Student: The target is Protein VAC14 homolog, with this sequence: MQIKHVIQTLSQEFALSQHPHSRKGGLIGLAACSIALGKDSGLYLKELIEPVLTCFNDADSRLRYYACEALYNIVKVARGAVLPHFNVLFDGLSKLAADPDPNVKSGSELLDRLLKVFVLGLRLYF

The starting antibody Fv is: VH: QVQLVQSGAELKKPGSSVKVSCKASGYTFTDYNINWVKQAPGQGLEWIGRIDPEEGETHYNQDFKDKATLTVDKSTNTAYMELSSLRSEDTAVYYCARYKKQGFKDWGQGTLVTVSS VL: DIQMTQSPSTLSASVGDRVTITCKASENILSQLSWYQQKPGKAPKLLIYGISNLQTGVPSRFSGSGSGTDFTLTISSLQPDDFATYYCGQSLSIPYTFGQGTKVEVK

Predicted complex (target, then binder):
Amino acid sequence: MQIKHVIQTLSQEFALSQHPHSRKGGLIGLAACSIALGKDSGLYLKELIEPVLTCFNDADSRLRYYACEALYNIVKVARGAVLPHFNVLFDGLSKLAADPDPNVKSGSELLDRLLKVFVLGLRLYF
Amino acid sequence: QVQLVQSGAELKKPGSSVKVSCKASGYTFTDYNINWVKQAPGQGLEWIGRIDPEEGETHYNQDFKDKATLTVDKSTNTAYMELSSLRSEDTAVYYCARYKKQGFKDWGQGTLVTVSS
Amino acid sequence: DIQMTQSPSTLSASVGDRVTITCKASENILSQLSWYQQKPGKAPKLLIYGISNLQTGVPSRFSGSGSGTDFTLTISSLQPDDFATYYCGQSLSIPYTFGQGTKVEVK
Repeated sequence: MQIKHVIQTLSQEFALSQHPHSRKGGLIGLAACSIALGKDSGLYLKELIEPVLTCFNDADSRLRYYACEALYNIVKVARGAVLPHFNVLFDGLSKLAADPDPNVKSGSELLDRLLKVFVLGLRLYF
Repeated sequence: QVQLVQSGAELKKPGSSVKVSCKASGYTFTDYNINWVKQAPGQGLEWIGRIDPEEGETHYNQDFKDKATLTVDKSTNTAYMELSSLRSEDTAVYYCARYKKQGFKDWGQGTLVTVSS
Repeated sequence: DIQMTQSPSTLSASVGDRVTITCKASENILSQLSWYQQKPGKAPKLLIYGISNLQTGVPSRFSGSGSGTDFTLTISSLQPDDFATYYCGQSLSIPYTFGQGTKVEVK
């Protein structure tokens, strides 16, 4: 099974499904795929983060929270590879920071700190 | 083969209501949301809302929240849209559509609702 | 609400022409962009989903491209069956919204 095909299936059939249960499973699967890829996750980062970022617009606050957790794990694994994607990640984070649900806001604060560590570290090194 | 079959054309007077049906076949009815779309004569497409057939959860375009009511009957695999307090602006073709894989893949044939003038 | 703006509104073309229709979203819609074809008296037909994925049964002369806010539908060599109205649509957030349509007609 090709890695790109697995990511596309998790995205199109699960994370982007109209059913909340399928969306949750897809988000968990995408994060797990990123963890399994390790350093290689950077090669597929666009495909991993876009379906997760789509779920930041979910009407269900629990799904927005699961999406935030999934993105946290993907960013944590990818580390400095996130830099080319910073603008789209920051835009998503800004939406969650203004979220009416306190759990989603709290998750966004953790993600914000993680992104800042990698951005600041890369700036100082380069 | 996925099929969405809608009820026939309706001619209604202002102030009345109408209920349009959309019978689904060829897939598991409760696995996909049914969406409703309005197309006024000579105009584009306007999303009305969607319903999750499993538990009946609905989401509406704010412009239609006081106009349309979406329901389902799981025993007959049928979705319904009721339009209330009909006005001439409600004259349109109304479509049901199944959302799948980032798009509206399957569409009903459309139901013309004409509000008399 | 996310506004979708198509251009042009009407396009005159001949069989064999390369046809390009553009769609602009008022904010980033990621990959949640689809294209539909509609002929008079018929329901819309999905052509492309997720920016560039061809729906089953759609001829390979149709292609989609773009990212973020700017998207393009291309018909590489227009055929007689392609004279129709085309709509883009976004499904990132509710309310889902469509462009105003592009009518492709005989020159």

Where does it sit?

Tutor: Numbering each chain sequentially, heavy-chain loops meet the target's E13, L16, Q18 and H19, while light-chain loops cover its helical E50, L53, T54 and N57 and also reach Q18. All structures here are predicted, and every outcome is computed from their interfaces rather than measured.

Student: How does light-chain Y96R fare?

Tutor: It scores below the starting sequence. Y96, in CDR-L3, hydrogen-bonds to the target's Q18, and with arginine the complex cannot be placed reliably. A flexible, charged side chain may be a poor replacement for a ring beside this neutral amide.

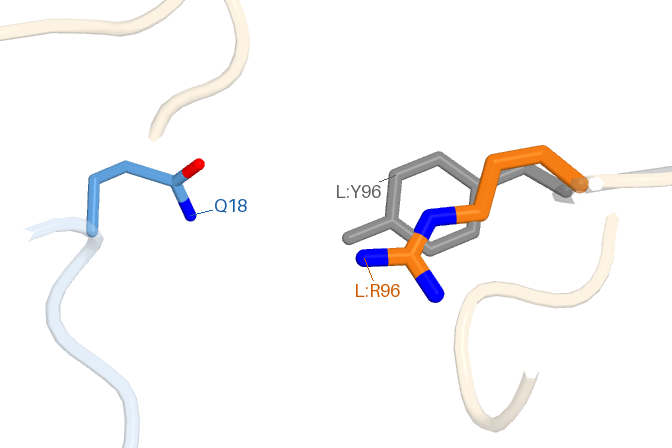
Light-chain Y96R beside target Q18, with the old side chain gray, the new one orange and target residues blue. Only one of the repeated predictions is pictured each time, with dashes for its possible hydrogen bonds; the text goes by what most predictions agree on, which may be fewer bonds.

Student: What about light-chain L30Y/S93A?

Tutor: This candidate scores above the start and becomes the parent sequence. In CDR-L1, Y30 keeps leucine's contacts with the target's L53 and T54 and extends to V88, plausibly because the ring covers more nonpolar surface. In CDR-L3, A93 only grazes target N57, where serine packed. Heavy-chain N33 and N35 gain hydrogen bonds to target Q18, while light-chain S31 loses one to target E50. Neither substitution can be credited alone.

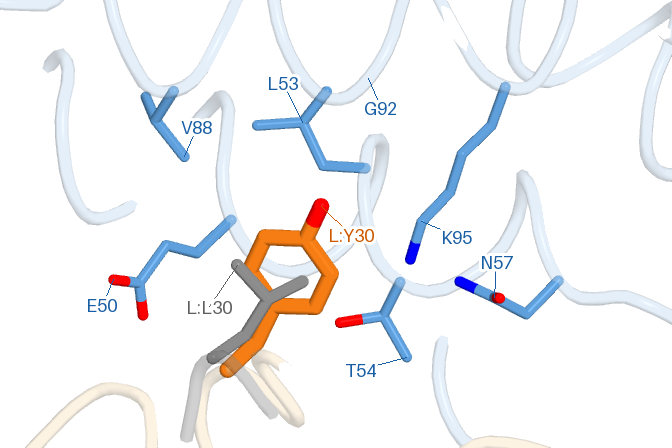
Light-chain L30Y with target L53, T54 and V88.

Student: And light-chain L92M?

Tutor: It falls far below the parent sequence. L92, in CDR-L3, rests against the target's T54 and N57, but methionine yields no dependable pose. It is also hydrophobic, so its longer reach may be the difficulty.

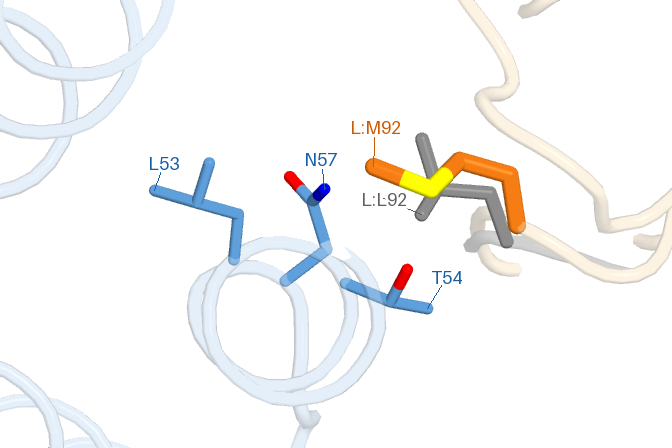
Light-chain L92M near target L53, T54 and N57.

Student: What does heavy-chain K101L do?

Tutor: It scores below the parent sequence. K101, in CDR-H3, lies against the target's E13 and forms a salt bridge with it. Leucine cannot pair with that charge and touches target Q12 instead. The recently gained heavy-chain N33 and N35 bonds to Q18 also disappear, suggesting that the charge pair helps seat the heavy chain.

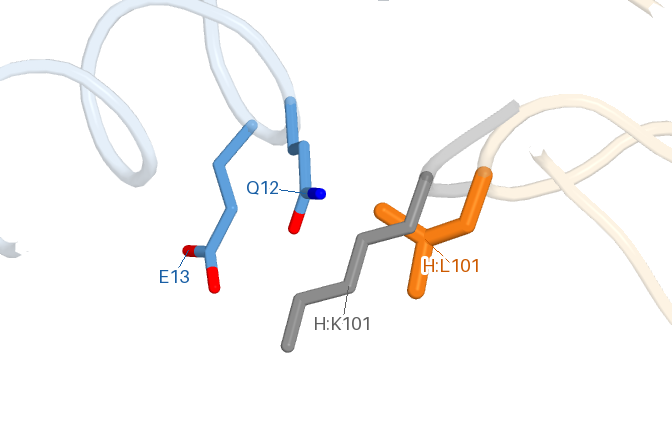
Heavy-chain K101L beside target Q12 and E13.

Student: How about heavy-chain D52N/E55Y/Y99W?

Tutor: The candidate lands far below the parent sequence. In CDR-H2, D52 skims the target's H19 and P20, and E55 skims H21, while Y99 in CDR-H3 packs against Q18. Afterward, no trustworthy pose emerges. Two charges go and two side chains grow, so the cause cannot be singled out.

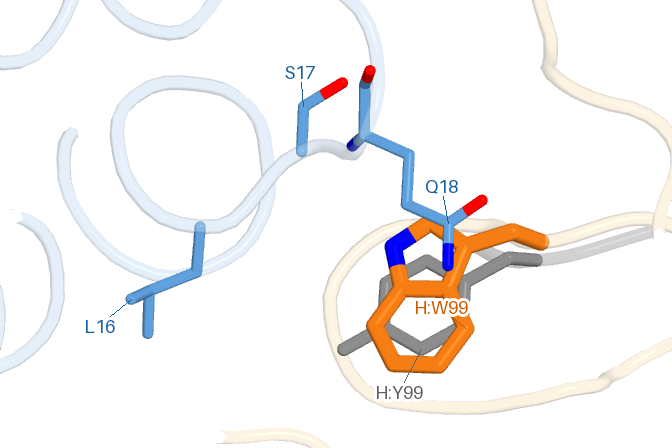
Heavy-chain Y99W, laid onto the earlier design's pose, near target L16, S17 and Q18.

Student: What happens with light-chain Y30S?

Tutor: It scores far below the parent sequence, and its placement becomes uncertain. Serine is too short to span the target's L53, T54 and V88 as tyrosine does. A hydroxyl alone apparently cannot stand in for that broad surface.

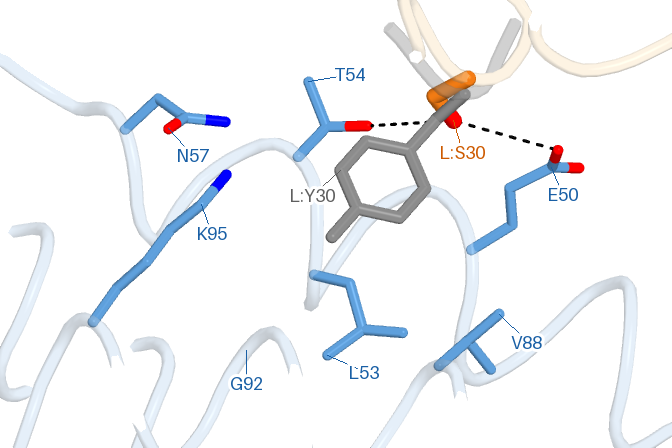
Light-chain Y30S with target L53, T54 and V88.

Student: And heavy-chain F104L?

Tutor: It scores about level with the parent sequence, which stays. F104, in CDR-H3, only brushes the target's Q18, and leucine makes no consistent target contact. The ring seems to add little to the interface.

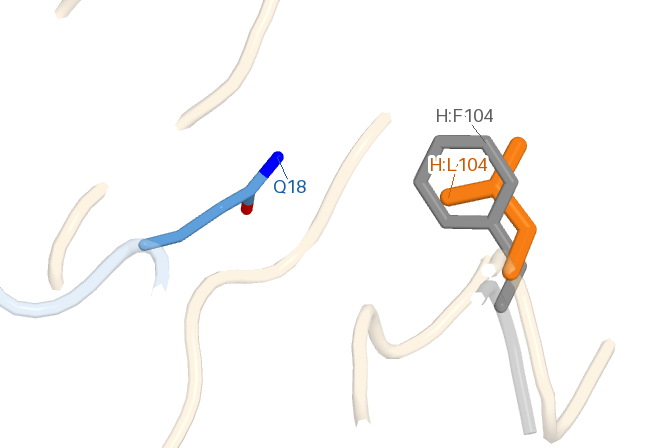
Heavy-chain F104L near target Q18.

Student: What of heavy-chain F104N with light-chain S31P/L92Y?

Tutor: Together they score far below the parent sequence, without a reliable pose. Beforehand, F104 grazes the target's Q18, S31 lightly touches L16 and E50, and L92 meets T54 and N57. Asparagine removes hydrophobic bulk, proline restricts CDR-L1, and tyrosine may crowd position 92. Any of these could be responsible.

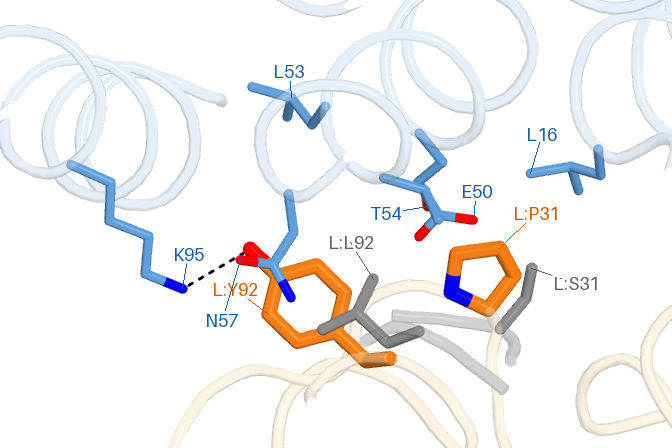
Light-chain S31P/L92Y near target L16, E50, T54 and N57.

Student: How does light-chain L92A do?

Tutor: It scores above the parent sequence and replaces it. Leucine's packing against the target's T54 and N57 gives way to a hydrogen bond from the backbone of A92 to N57. Light-chain A93 now packs against N57 too, and heavy-chain Q102 hydrogen-bonds to target Q12. A small side chain probably lets the loop settle closer, which would also fit the methionine result.

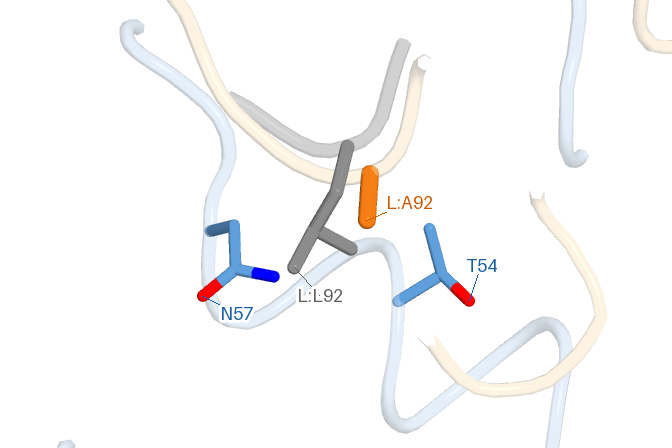
Light-chain L92A beside target T54 and N57.

Student: What about heavy-chain D52T?

Tutor: It drops far below the parent sequence. Aspartate has only glancing contact with the target's H19 and P20, yet threonine leaves the pose unresolved. Those contacts do not explain so large an effect.

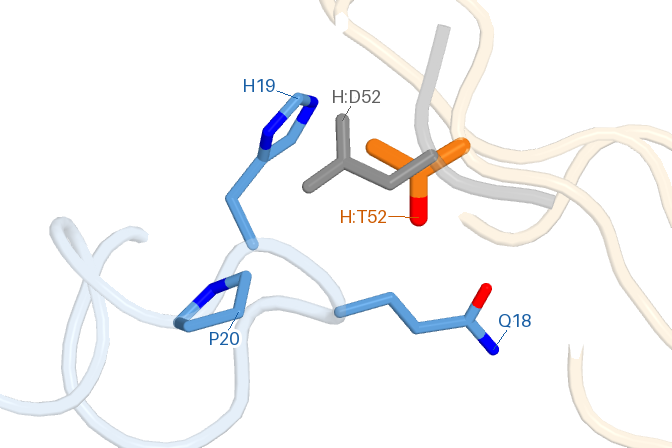
Heavy-chain D52T near target Q18, H19 and P20.

Student: And heavy-chain D31G with light-chain Y30P/A92I?

Tutor: This candidate scores far below the parent sequence and has no convincing placement. D31, in CDR-H1, only brushes the target's H19. Y30, however, covers target E50, L53, T54 and V88, and A92 makes the backbone bond to N57. Losing the ring and restoring bulk at 92 both look unfavorable given earlier candidates, though their effects are not separated here.

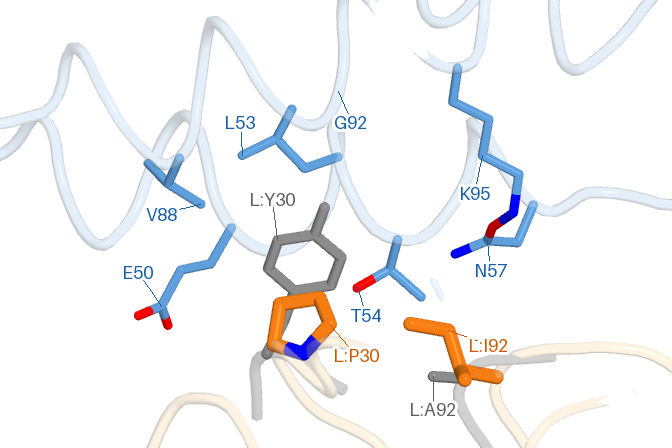
Light-chain Y30P/A92I with target L53, T54, N57 and V88.

Student: How does light-chain Y96R fare in the current parent sequence?

Tutor: It scores far below it. Tyrosine again hydrogen-bonds to the target's Q18, and arginine again gives no reliable pose. The intervening light-chain substitutions do not make it acceptable.

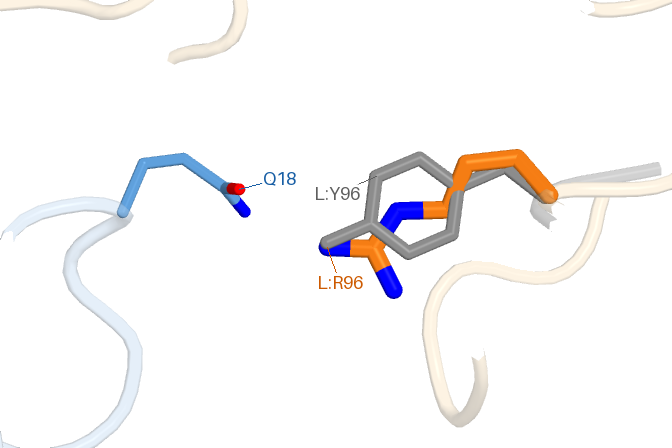
Light-chain Y96R next to target Q18.

Student: What does heavy-chain N33G do?

Tutor: It scores above the parent sequence and is carried forward. N33, in CDR-H1, packs against the target's Q18 and hydrogen-bonds to its backbone, whereas glycine hardly reaches it. But heavy-chain R50 now packs against Q18, and heavy-chain D52 hydrogen-bonds to target H19 and rests on P20. Removing the side chain seems to let CDR-H2 approach. Light-chain Y96 loses its bond to Q18, so arginine's trouble there may go beyond losing that bond.

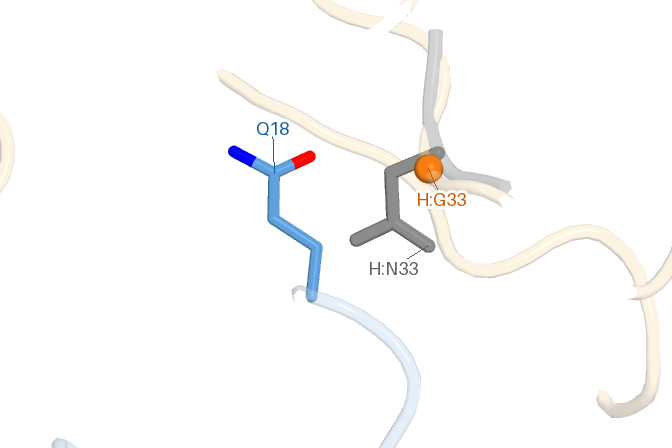
Heavy-chain N33G beside target Q18.

Student: And heavy-chain R50S/D52T/G56D?

Tutor: These CDR-H2 substitutions score above the parent sequence, and all three are kept. R50 packs against the target's Q18 but lies near its R23, so serine, which just grazes Q18, may relieve repulsion between positive charges. T52 packs against Q18, while heavy-chain E55 takes over D52's bond to target H19 and contact with P20. Position 56 has no steady target contact before or after. No substitution is isolated, but the earlier D52T result suggests that threonine's effect depends on its neighbors.

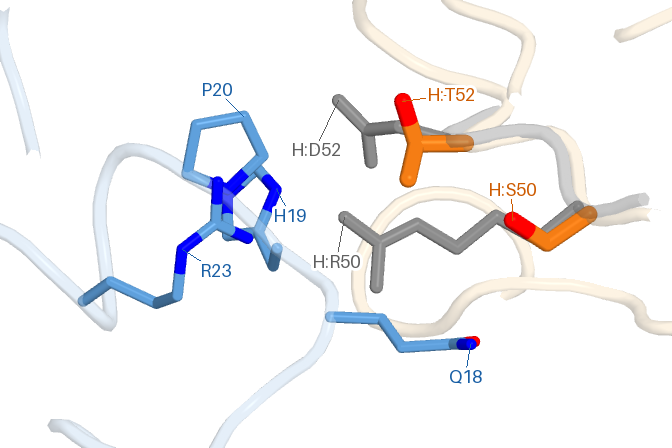
Heavy-chain R50S/D52T with target Q18, H19, P20 and R23.

Student: What about heavy-chain Y32N/H59E/G103A?

Tutor: It scores neither clearly above nor below the parent sequence, which is retained. In CDR-H1, N32 brushes the target's H19, where tyrosine had no steady contact. Position 59 in CDR-H2 skims target A59 either way, and 103 in CDR-H3 makes no lasting contact. The backbones of heavy-chain T30 and D31 gain hydrogen bonds to H19, without evident net benefit.

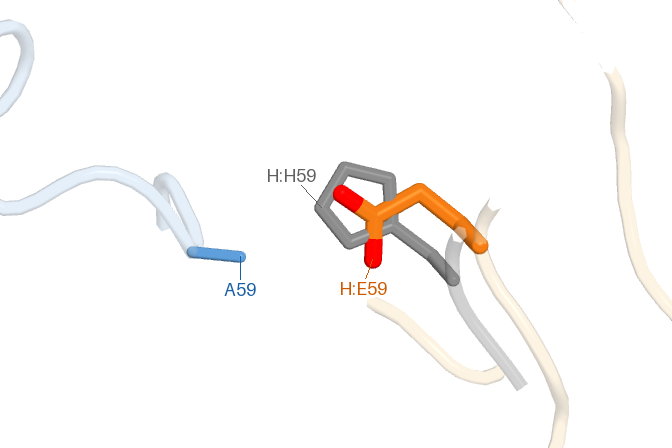
Heavy-chain H59E near target A59.

Student: Which design is best overall?

Tutor: The one combining heavy-chain N33G/R50S/D52T/G56D with light-chain L30Y/L92A/S93A. It scores far above the start, and its predicted interface is confident. Its sequence is: VH: QVQLVQSGAELKKPGSSVKVSCKASGYTFTDYGINWVKQAPGQGLEWIGSITPEEDETHYNQDFKDKATLTVDKSTNTAYMELSSLRSEDTAVYYCARYKKQGFKDWGQGTLVTVSS VL: DIQMTQSPSTLSASVGDRVTITCKASENIYSQLSWYQQKPGKAPKLLIYGISNLQTGVPSRFSGSGSGTDFTLTISSLQPDDFATYYCGQSAAIPYTFGQGTKVEVK

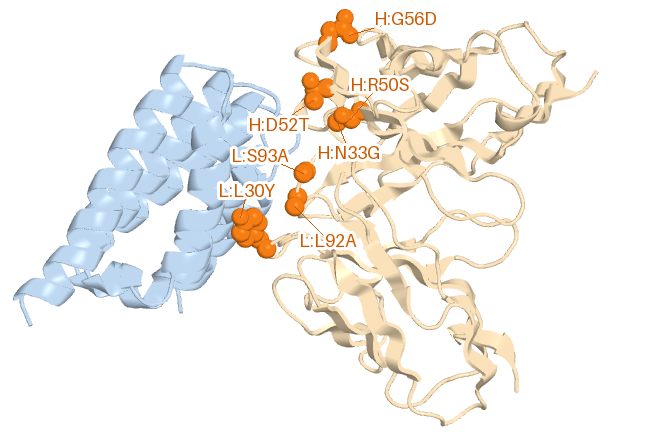
The final complex, with the target pale blue, the binder pale orange and side chains that differ from the start as orange spheres.

Student: So what does this target want from a binder?

Tutor: On the light chain, the predictions favor a broad aromatic side chain at 30 over the target's L53, T54 and V88, and a small one at 92 so the backbone can reach N57. A93 also rests on N57, Q32 meets target L16 and T54, and E27 forms a salt bridge with target K95, though the last two positions are untested.

On the heavy chain, they favor positive K101 opposite the target's E13, with Q102 alongside, hydrogen-bonding to Q12 and packing against L16. Target Q18 is held by neutral residues, through a hydrogen bond from N35 and packing from T52 and Y99, with glycine at 33 apparently leaving room. E55 engages target H19 and P20.

The predictions disfavor serine at light-chain 30, long or bulky residues at light-chain 92, arginine at light-chain 96 and leucine at heavy-chain 101. Positive charge near the target's R23 may also be worth avoiding, and heavy-chain D52T is favored only in company, with G33, S50 and D56 present.